Substitutions in a minibinder against a Rho-GAP domain-containing protein

Target, a Rho-GAP domain-containing protein (possibly a single domain of it): MDLRQTEGFHILQANDSGCNHSVAEALLIFLEALPEPVVCYELYQRCLDSSHDSRLCKQLVSQLSRPHRNVFRYLMSFLKELLKHSNNNNLTANLIATLFASLLIRPPPNMASRQSGHDRQKAINFILGFLMSADDD

Starting minibinder, 80 residues: MKKSALDIFIEKAVEFLAGIEIEEEDDGKIVLVFKLPPDDPDDEDDEPAELRFPLDEEQRKKFARVFALFRKALEEREKQ

Folding the sequences together gives this model.
Amino acid sequence: MDLRQTEGFHILQANDSGCNHSVAEALLIFLEALPEPVVCYELYQRCLDSSHDSRLCKQLVSQLSRPHRNVFRYLMSFLKELLKHSNNNNLTANLIATLFASLLIRPPPNMASRQSGHDRQKAINFILGFLMSADDD
Amino acid sequence: MKKSALDIFIEKAVEFLAGIEIEEEDDGKIVLVFKLPPDDPDDEDDEPAELRFPLDEEQRKKFARVFALFRKALEEREKQ
Repeated sequence: MDLRQTEGFHILQANDSGCNHSVAEALLIFLEALPEPVVCYELYQRCLDSSHDSRLCKQLVSQLSRPHRNVFRYLMSFLKELLKHSNNNNLTANLIATLFASLLIRPPPNMASRQSGHDRQKAINFILGFLMSADDD
Repeated sequence: MKKSALDIFIEKAVEFLAGIEIEEEDDGKIVLVFKLPPDDPDDEDDEPAELRFPLDEEQRKKFARVFALFRKALEEREKQ
């Protein structure tokens, strides 16, 4: 997937004058280049299966190894703060969730060509649930 | 002054990337290391977490390029 062509990436770059694009691009390329995604491959299918229920999503995050969990929570706090400063939270949250789901929740290599649009939407819903949460947990 | 959503994203992206290091382990393996603050700052026993990824040669080159891009972008940002 070319992350630079996703709609979420374009929102992050809208009306930017250049150097801020490069920092944003570095972060996104960094997350994509990780040898294993932040949501580790072992929990990929559970992540999809949990995406409909916020309690199950929180339980899954608690099952990540401590380093993966710390990175995940840092990134979610990061994105929630970004959304607080945006003009269109609902549309913007969906586009941001689409981008970061593709970076953080990747199918294992033996399944990469088999990810359906339905599976992708489940991954998006997993992220979106954390972004749209009203609590500060 | 008011910060835009993009300004917040960039500040957080800089903070995140600056917390990442490339280390050589005792056996000569090159690893990517994340050093992030603890989950619960109120818990004195909660230690900072480290996420370690061993890198092969291709991955090492890719991350070196990412960090070069990051450093160049920071330098250009400071010139404005």

The site is mostly helical. The binder's first helix lays Phe9 and Phe16 on a hydrophobic surface that includes target Leu27, Phe30, Val71, Tyr74 and Phe78. Its second helix runs along target Ala26, Ile29 and Ala33, while its strands and a long loop cover target Leu34, Pro35 and the region from Arg66 to Arg73. Every structure and effect described here is predicted, and none comes from a measurement.

Step 1 changes leucine 6 to serine in the first helix, and predicted affinity increases. The leucine only grazes the target, whereas serine hydrogen bonds to the backbone of target Leu12 and Asn15. Binder Ser4 and Asp7 also gain hydrogen bonds to that asparagine. A small residue probably lets this end of the helix settle closer to the target. This design becomes the baseline.

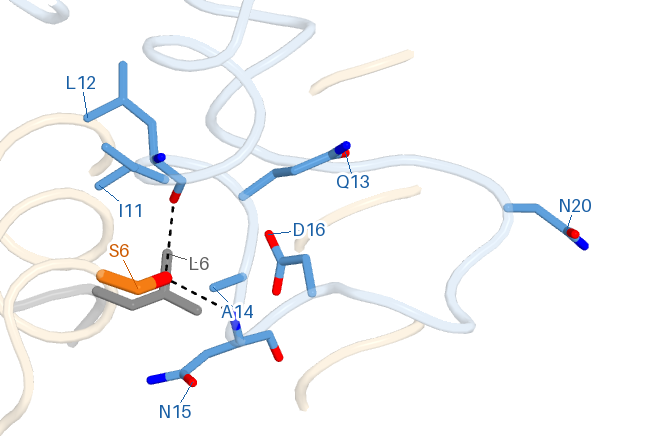
Leucine 6 to serine near target Leu12, Ala14 and Asn15, with the old side chain gray, the new one orange and target residues blue. These views use one predicted model apiece and draw its polar contacts as dashes; only those that persist from model to model count as bonds in the text.

Step 2, phenylalanine 9 to tyrosine, decreases predicted affinity. The ring still lies against target Leu12, Ala24, Leu27, Phe78 and Leu82, and it adds a hydrogen bond to the Ala24 backbone. That bond may not repay the cost of burying a hydroxyl in so hydrophobic a pocket, and binder Ser4 and Ser6 lose their bonds to target Asn15.

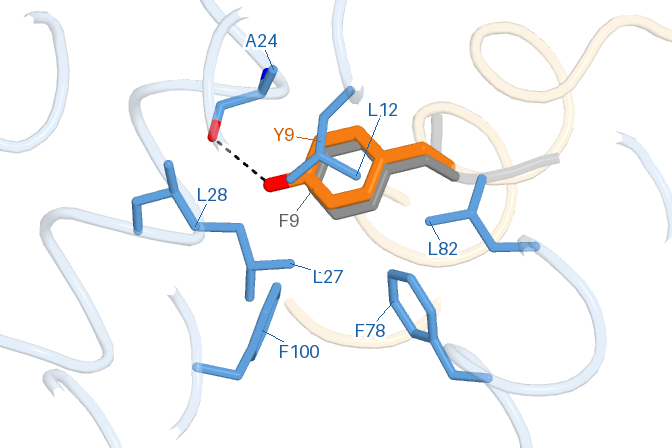
Phenylalanine 9 to tyrosine among target Leu12, Ala24, Leu27, Phe78 and Leu82.

Step 3 combines alanine 5 to proline, serine 6 to glycine and leucine 69 to methionine. Predicted affinity is about the same, so the baseline stays. Binder Pro5 remains against target His85, and Met69 in the second helix trades target His21 for Ile29. Glycine gives up the serine's hydrogen bonds, which suggests that small size matters most at position 6, although the other substitutions could be compensating.

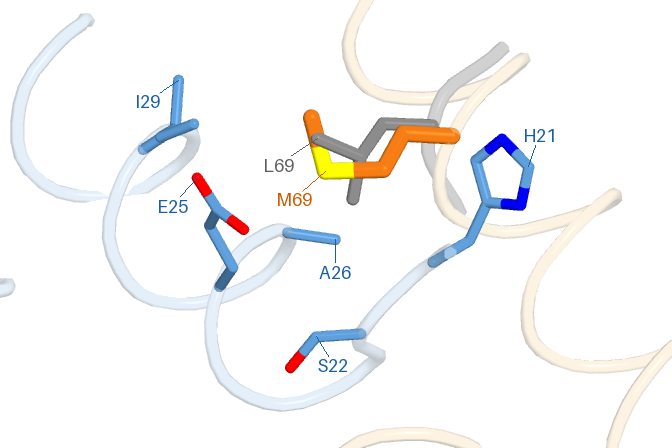
Leucine 69 to methionine beside target His21, Glu25, Ala26 and Ile29.

In step 4, phenylalanine 16 to tyrosine, predicted affinity decreases. The new ring keeps target Leu27, Tyr74 and Leu75 but loses Phe30 and Val71. As at binder position 9, a hydroxyl appears to fit poorly among nonpolar side chains.

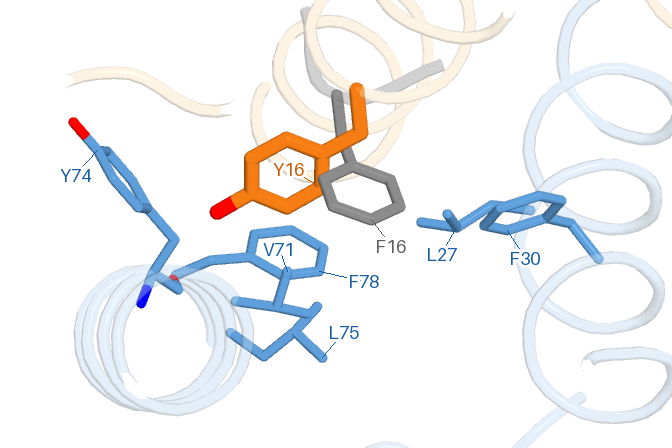
Phenylalanine 16 to tyrosine among target Leu27, Phe30, Val71 and Tyr74.

Step 5 changes isoleucine 10 to histidine, leucine 17 to phenylalanine and arginine 77 to threonine, leaving predicted affinity essentially unchanged. Binder His10 still touches target Val23, and binder Phe17 covers target Ala26, Leu27 and Phe30 as the leucine does. Threonine drops the arginine's salt bridge to target Asp16, with no evident net cost. None is carried forward.

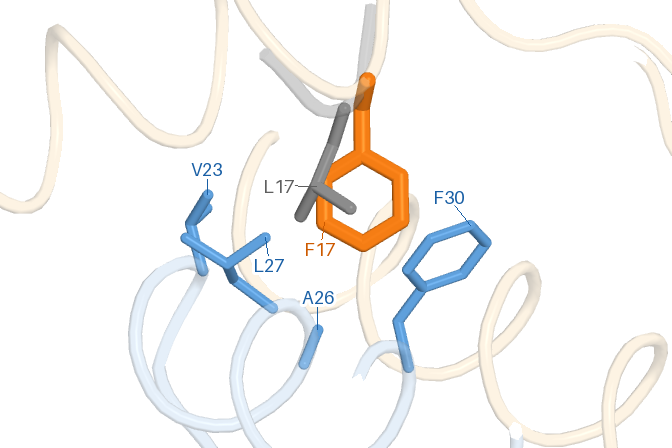
Leucine 17 to phenylalanine beside target Ala26, Leu27 and Phe30.

Step 6 is lysine 12 to leucine. Predicted affinity decreases sharply. Lysine rests against target Phe78, but the leucine variant cannot be placed reliably on the target, so its contacts offer no explanation. With target Glu81 nearby, a long, positively charged side chain plausibly suits this spot better than a branched, neutral one.

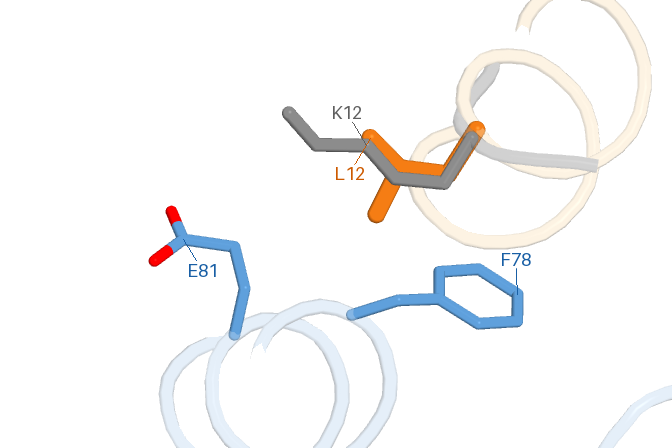
Lysine 12 to leucine near target Phe78 and Glu81.

Step 7 brings together phenylalanine 16 to valine, leucine 17 to valine and arginine 77 to asparagine, and a large decrease in predicted affinity follows. Binder Val16 no longer reaches target Phe30, Val71 or Leu75, binder Val17 has no lasting contact, and the salt bridge to target Asp16 disappears. Lost hydrophobic bulk in the first helix is the likely cause, though no substitution is tested alone.

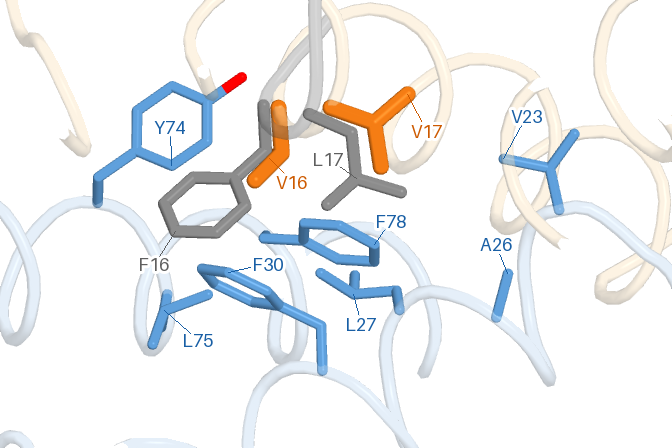
Phenylalanine 16 to valine and leucine 17 to valine facing target Leu27, Phe30, Tyr74 and Leu75.

Step 8 pairs alanine 49 to leucine with phenylalanine 53 to tyrosine. Predicted affinity decreases. In the binder's loop, Leu49 adds contact with target Arg66. On its third strand, Tyr53 keeps target Leu34 and Pro35, leaves Glu36 and hydrogen bonds to His68. These local changes do not clearly explain the result.

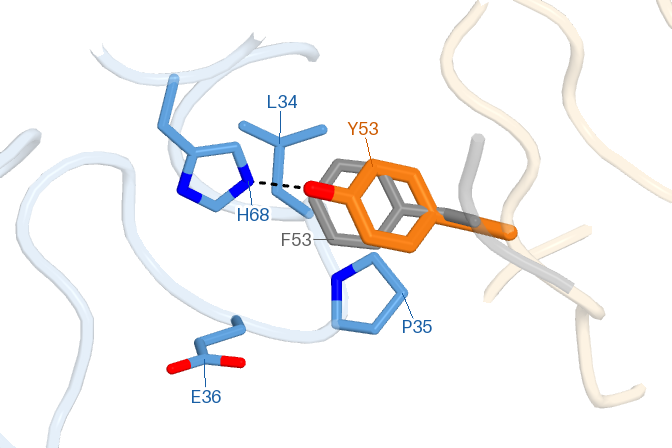
Phenylalanine 53 to tyrosine beside target Leu34, Pro35, Glu36 and His68.

Step 9 pairs lysine 12 to arginine with phenylalanine 70 to tyrosine. Predicted affinity increases. Arginine keeps the contact with target Phe78, lies against and hydrogen bonds to Tyr74, and forms a salt bridge with Glu81. Its flat, charged tip is well suited to aromatic rings next to an acid. Binder Tyr70 makes no persistent contact, so arginine is the likelier contributor, but the pair is not separated. Both enter the baseline.

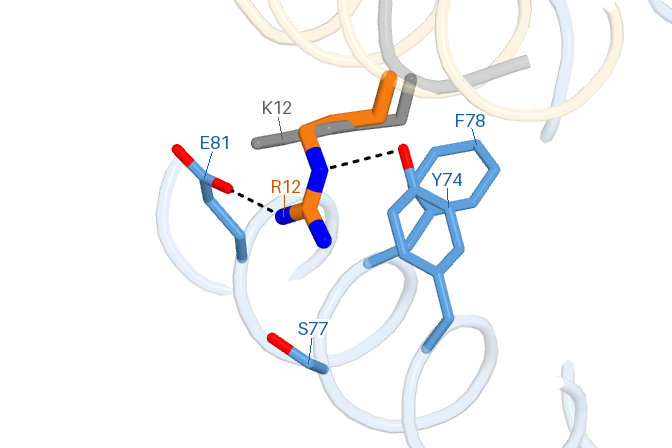
Lysine 12 to arginine beside target Tyr74, Phe78 and Glu81.

With leucine 32 to glutamate and alanine 73 to methionine in step 10, predicted affinity decreases greatly. The binder's second strand loses the leucine's contact with target Phe30. Methionine finds no stable partner where alanine skims target Cys19 and Val23. Charge near a hydrophobic patch, added bulk in the second helix, or both could be responsible.

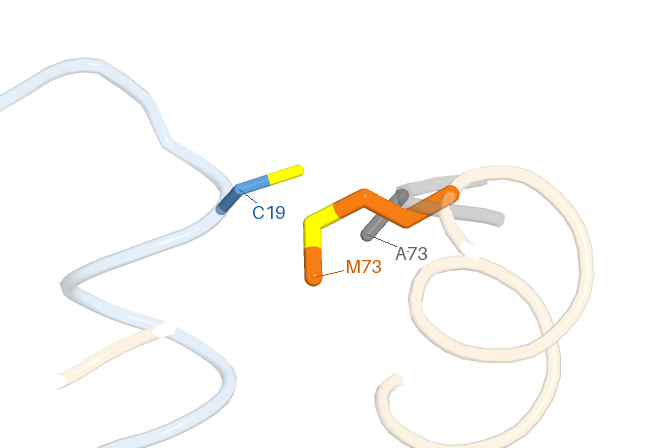
Alanine 73 to methionine near target Cys19, with the old binder overlaid on the new pose.

Step 11 changes alanine 49 to glutamine, phenylalanine 53 to alanine and leucine 69 to tryptophan, which together decrease predicted affinity. Glutamine keeps target Arg66 and Pro67, but binder Ala53 loses target Pro35. Tryptophan meets target His21 and Val23 in place of Ser22, Glu25 and Ala26. The whole binder shifts, perhaps because one large ring is removed and another is added elsewhere.

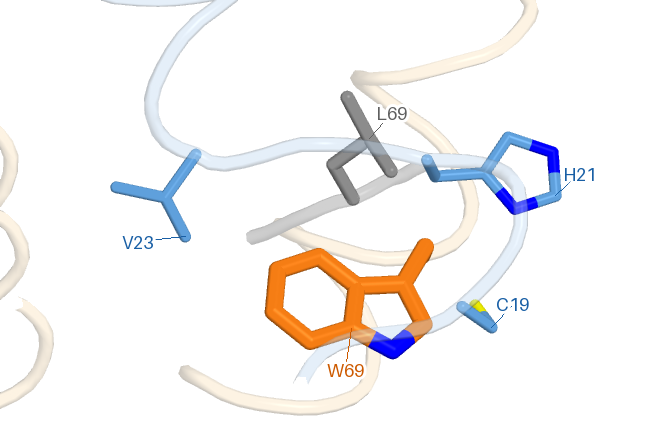
Leucine 69 to tryptophan near target Cys19, His21 and Val23, with the old binder overlaid on the new pose.

Step 12, isoleucine 10 to valine, leaves predicted affinity about level. The shorter side chain holds target Cys19 and Asn20 and releases Val23, which binder Ala13 now touches. The extra methyl group seems dispensable, and the baseline is unchanged.

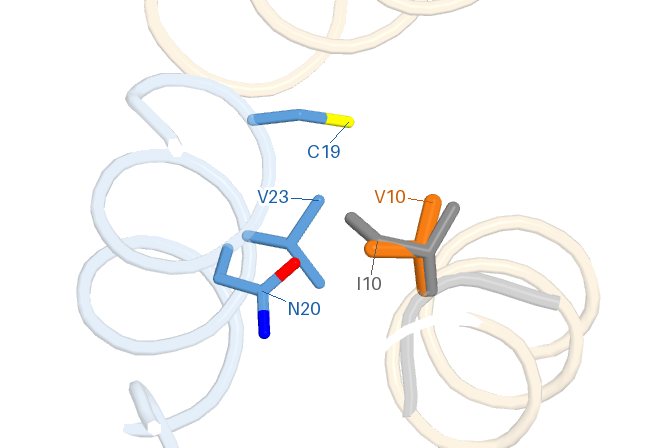
Isoleucine 10 to valine beside target Cys19, Asn20 and Val23.

Step 13 changes glutamine 59 to isoleucine in the second helix, and predicted affinity decreases steeply. Glutamine hydrogen bonds to the backbone of target Ala33. Isoleucine's side chain cannot do so and only brushes that residue, suggesting that the polar contact helps secure this edge of the interface.

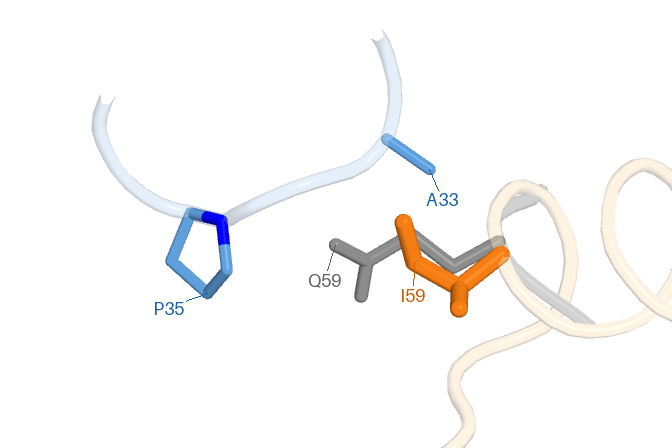
Glutamine 59 to isoleucine near target Ala33 and Pro35.

Step 14 combines phenylalanine 34 to tyrosine, leucine 36 to valine and aspartate 39 to alanine, giving an increase in predicted affinity. Binder Tyr34 keeps target Phe30 but leaves Val71. In the loop, valine touches target Pro67, Asn70 and Val71, while binder Pro37 takes over the leucine's contact with target Tyr74. Alanine rests on target Asn70 and Arg73, where the baseline aspartate has no lasting partner. The loop may sit better with smaller side chains, but the credit belongs to the group, and all three join the baseline.

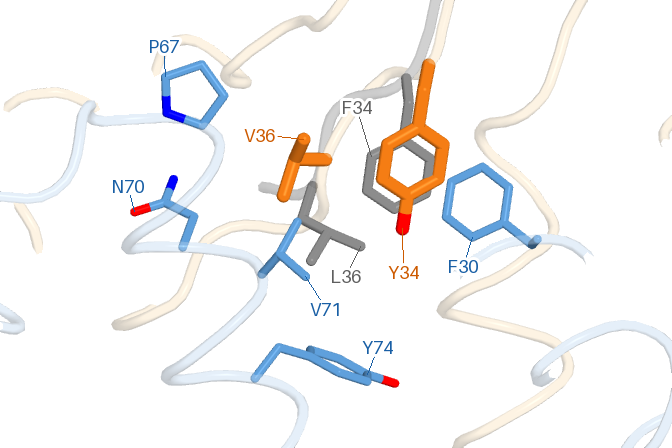
Leucine 36 to valine and phenylalanine 34 to tyrosine near target Phe30, Pro67, Asn70 and Val71.

Step 15 is alanine 13 to serine, and predicted affinity hardly moves. Serine retains target Phe78 and adds Val23, so this first-helix position seems to accept either small residue. The baseline keeps alanine.

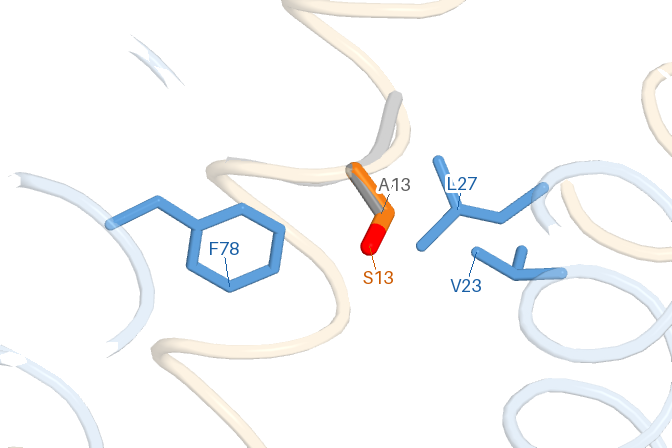
Alanine 13 to serine among target Val23, Leu27 and Phe78.

Step 16 joins isoleucine 10 to valine with phenylalanine 67 to glutamate, with no appreciable change in predicted affinity. Valine again touches target Cys19 and Asn20. Neither residue at binder position 67 engages the target consistently, which may be why the charge is tolerated. The baseline stands.

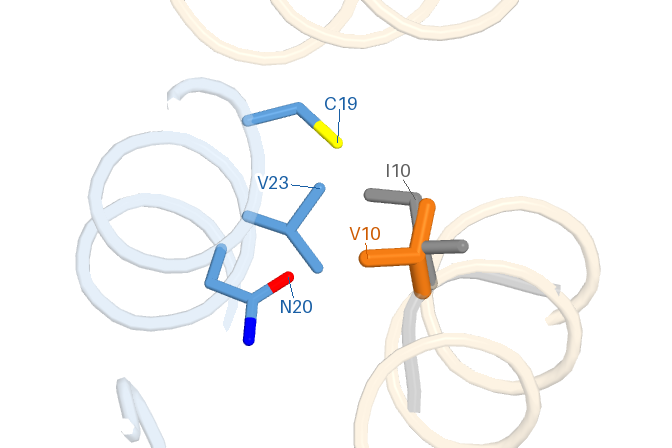
Isoleucine 10 to valine near target Cys19, Asn20 and Val23.

Step 17 changes phenylalanine 9 to proline, glutamate 15 to aspartate and leucine 51 to phenylalanine. Predicted affinity decreases by a wide margin. Proline loses the ring's contacts with target Leu12, Gln13, Asn20, Val23 and Ala24, lying toward Glu81 and His85 instead, and it may also distort the helix. The shorter aspartate loses the hydrogen bond to target Tyr74. These losses probably outweigh the added contact between binder Phe51 and target Val71.

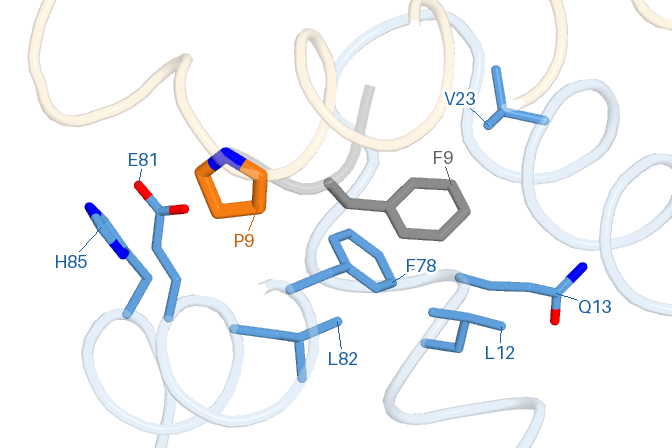
Phenylalanine 9 to proline among target Leu12, Val23, Phe78 and His85.

In step 18, arginine 12 to threonine and proline 37 to glutamate strongly decrease predicted affinity. Threonine still touches target Tyr74 and Phe78 but lacks the hydrogen bonds to Tyr74 and the salt bridge to Glu81. Binder Glu37 exchanges contact with target Tyr74 for a backbone hydrogen bond to Asn70. The result fits a need for length and positive charge at position 12, though the loop substitution may contribute.

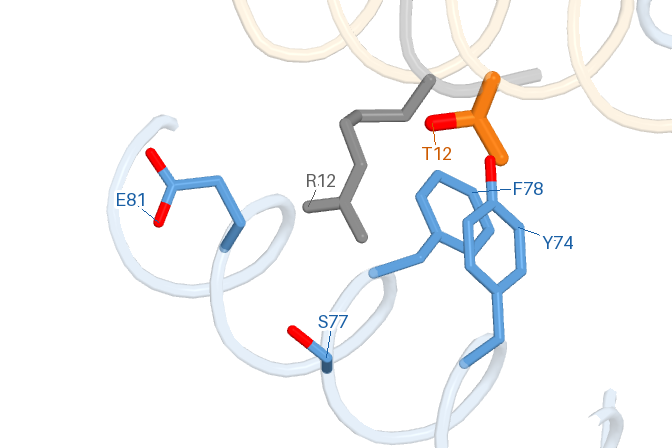
Arginine 12 to threonine beside target Tyr74, Phe78 and Glu81.

Step 19 changes proline 38 to alanine, alanine 39 to serine and alanine 73 to valine, and predicted affinity decreases. Binder position 38 stays at the margin of the interface, Ser39 loses target Arg73, and valine settles against target Ser22 and Val23. A looser loop or a crowded second helix is possible, but the contacts do not single out a cause.

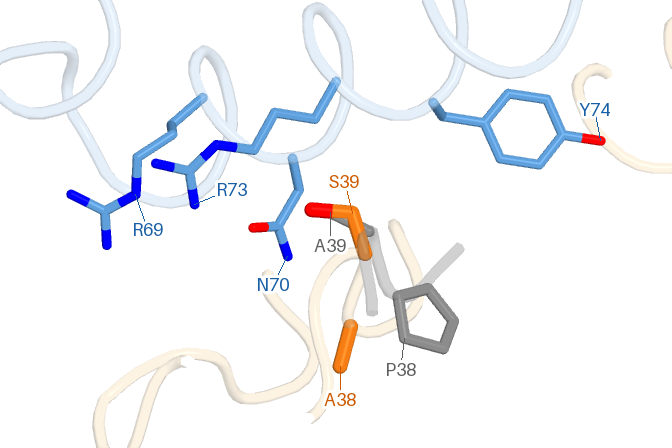
Alanine 39 to serine and proline 38 to alanine near target Asn70, Arg73 and Tyr74.

The best design is the baseline from step 14, with predicted affinity far above that of the start. It carries leucine 6 to serine, lysine 12 to arginine, phenylalanine 34 to tyrosine, leucine 36 to valine, aspartate 39 to alanine and phenylalanine 70 to tyrosine.

Final sequence: MKKSASDIFIERAVEFLAGIEIEEEDDGKIVLVYKVPPADPDDEDDEPAELRFPLDEEQRKKFARVFALYRKALEEREKQ

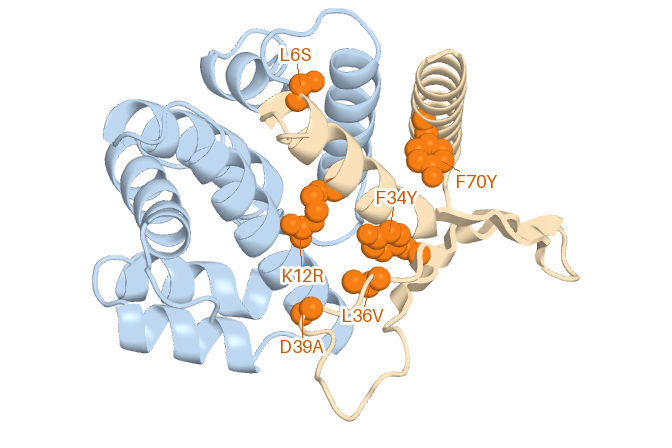
The final complex, with the target pale blue, the binder pale orange and side chains that differ from the start as orange spheres.

The predictions favor a binder whose first helix carries the center of the interface. That means phenylalanine at position 9 against target Leu12, Ala24 and Phe78, and phenylalanine at 16 against target Leu27, Phe30 and Val71. Position 12 is best served by a long, positive side chain, with arginine reaching both target Tyr74 and Glu81. Around this center, the predictions favor a small residue such as serine at 6, glutamine at 59 for the target Ala33 backbone, and binder Tyr34, Val36 and Ala39 as a set. Positions 10, 13 and 67 tolerate the substitutions tried.

The predictions argue against tyrosine at binder positions 9 or 16, leucine at 12 and isoleucine at 59. Less certainly, since the evidence comes from combined substitutions, they also disfavor proline at 9, short side chains at 12, 16 and 17, a negative charge at 32, replacement of Phe53 and added bulk at 73.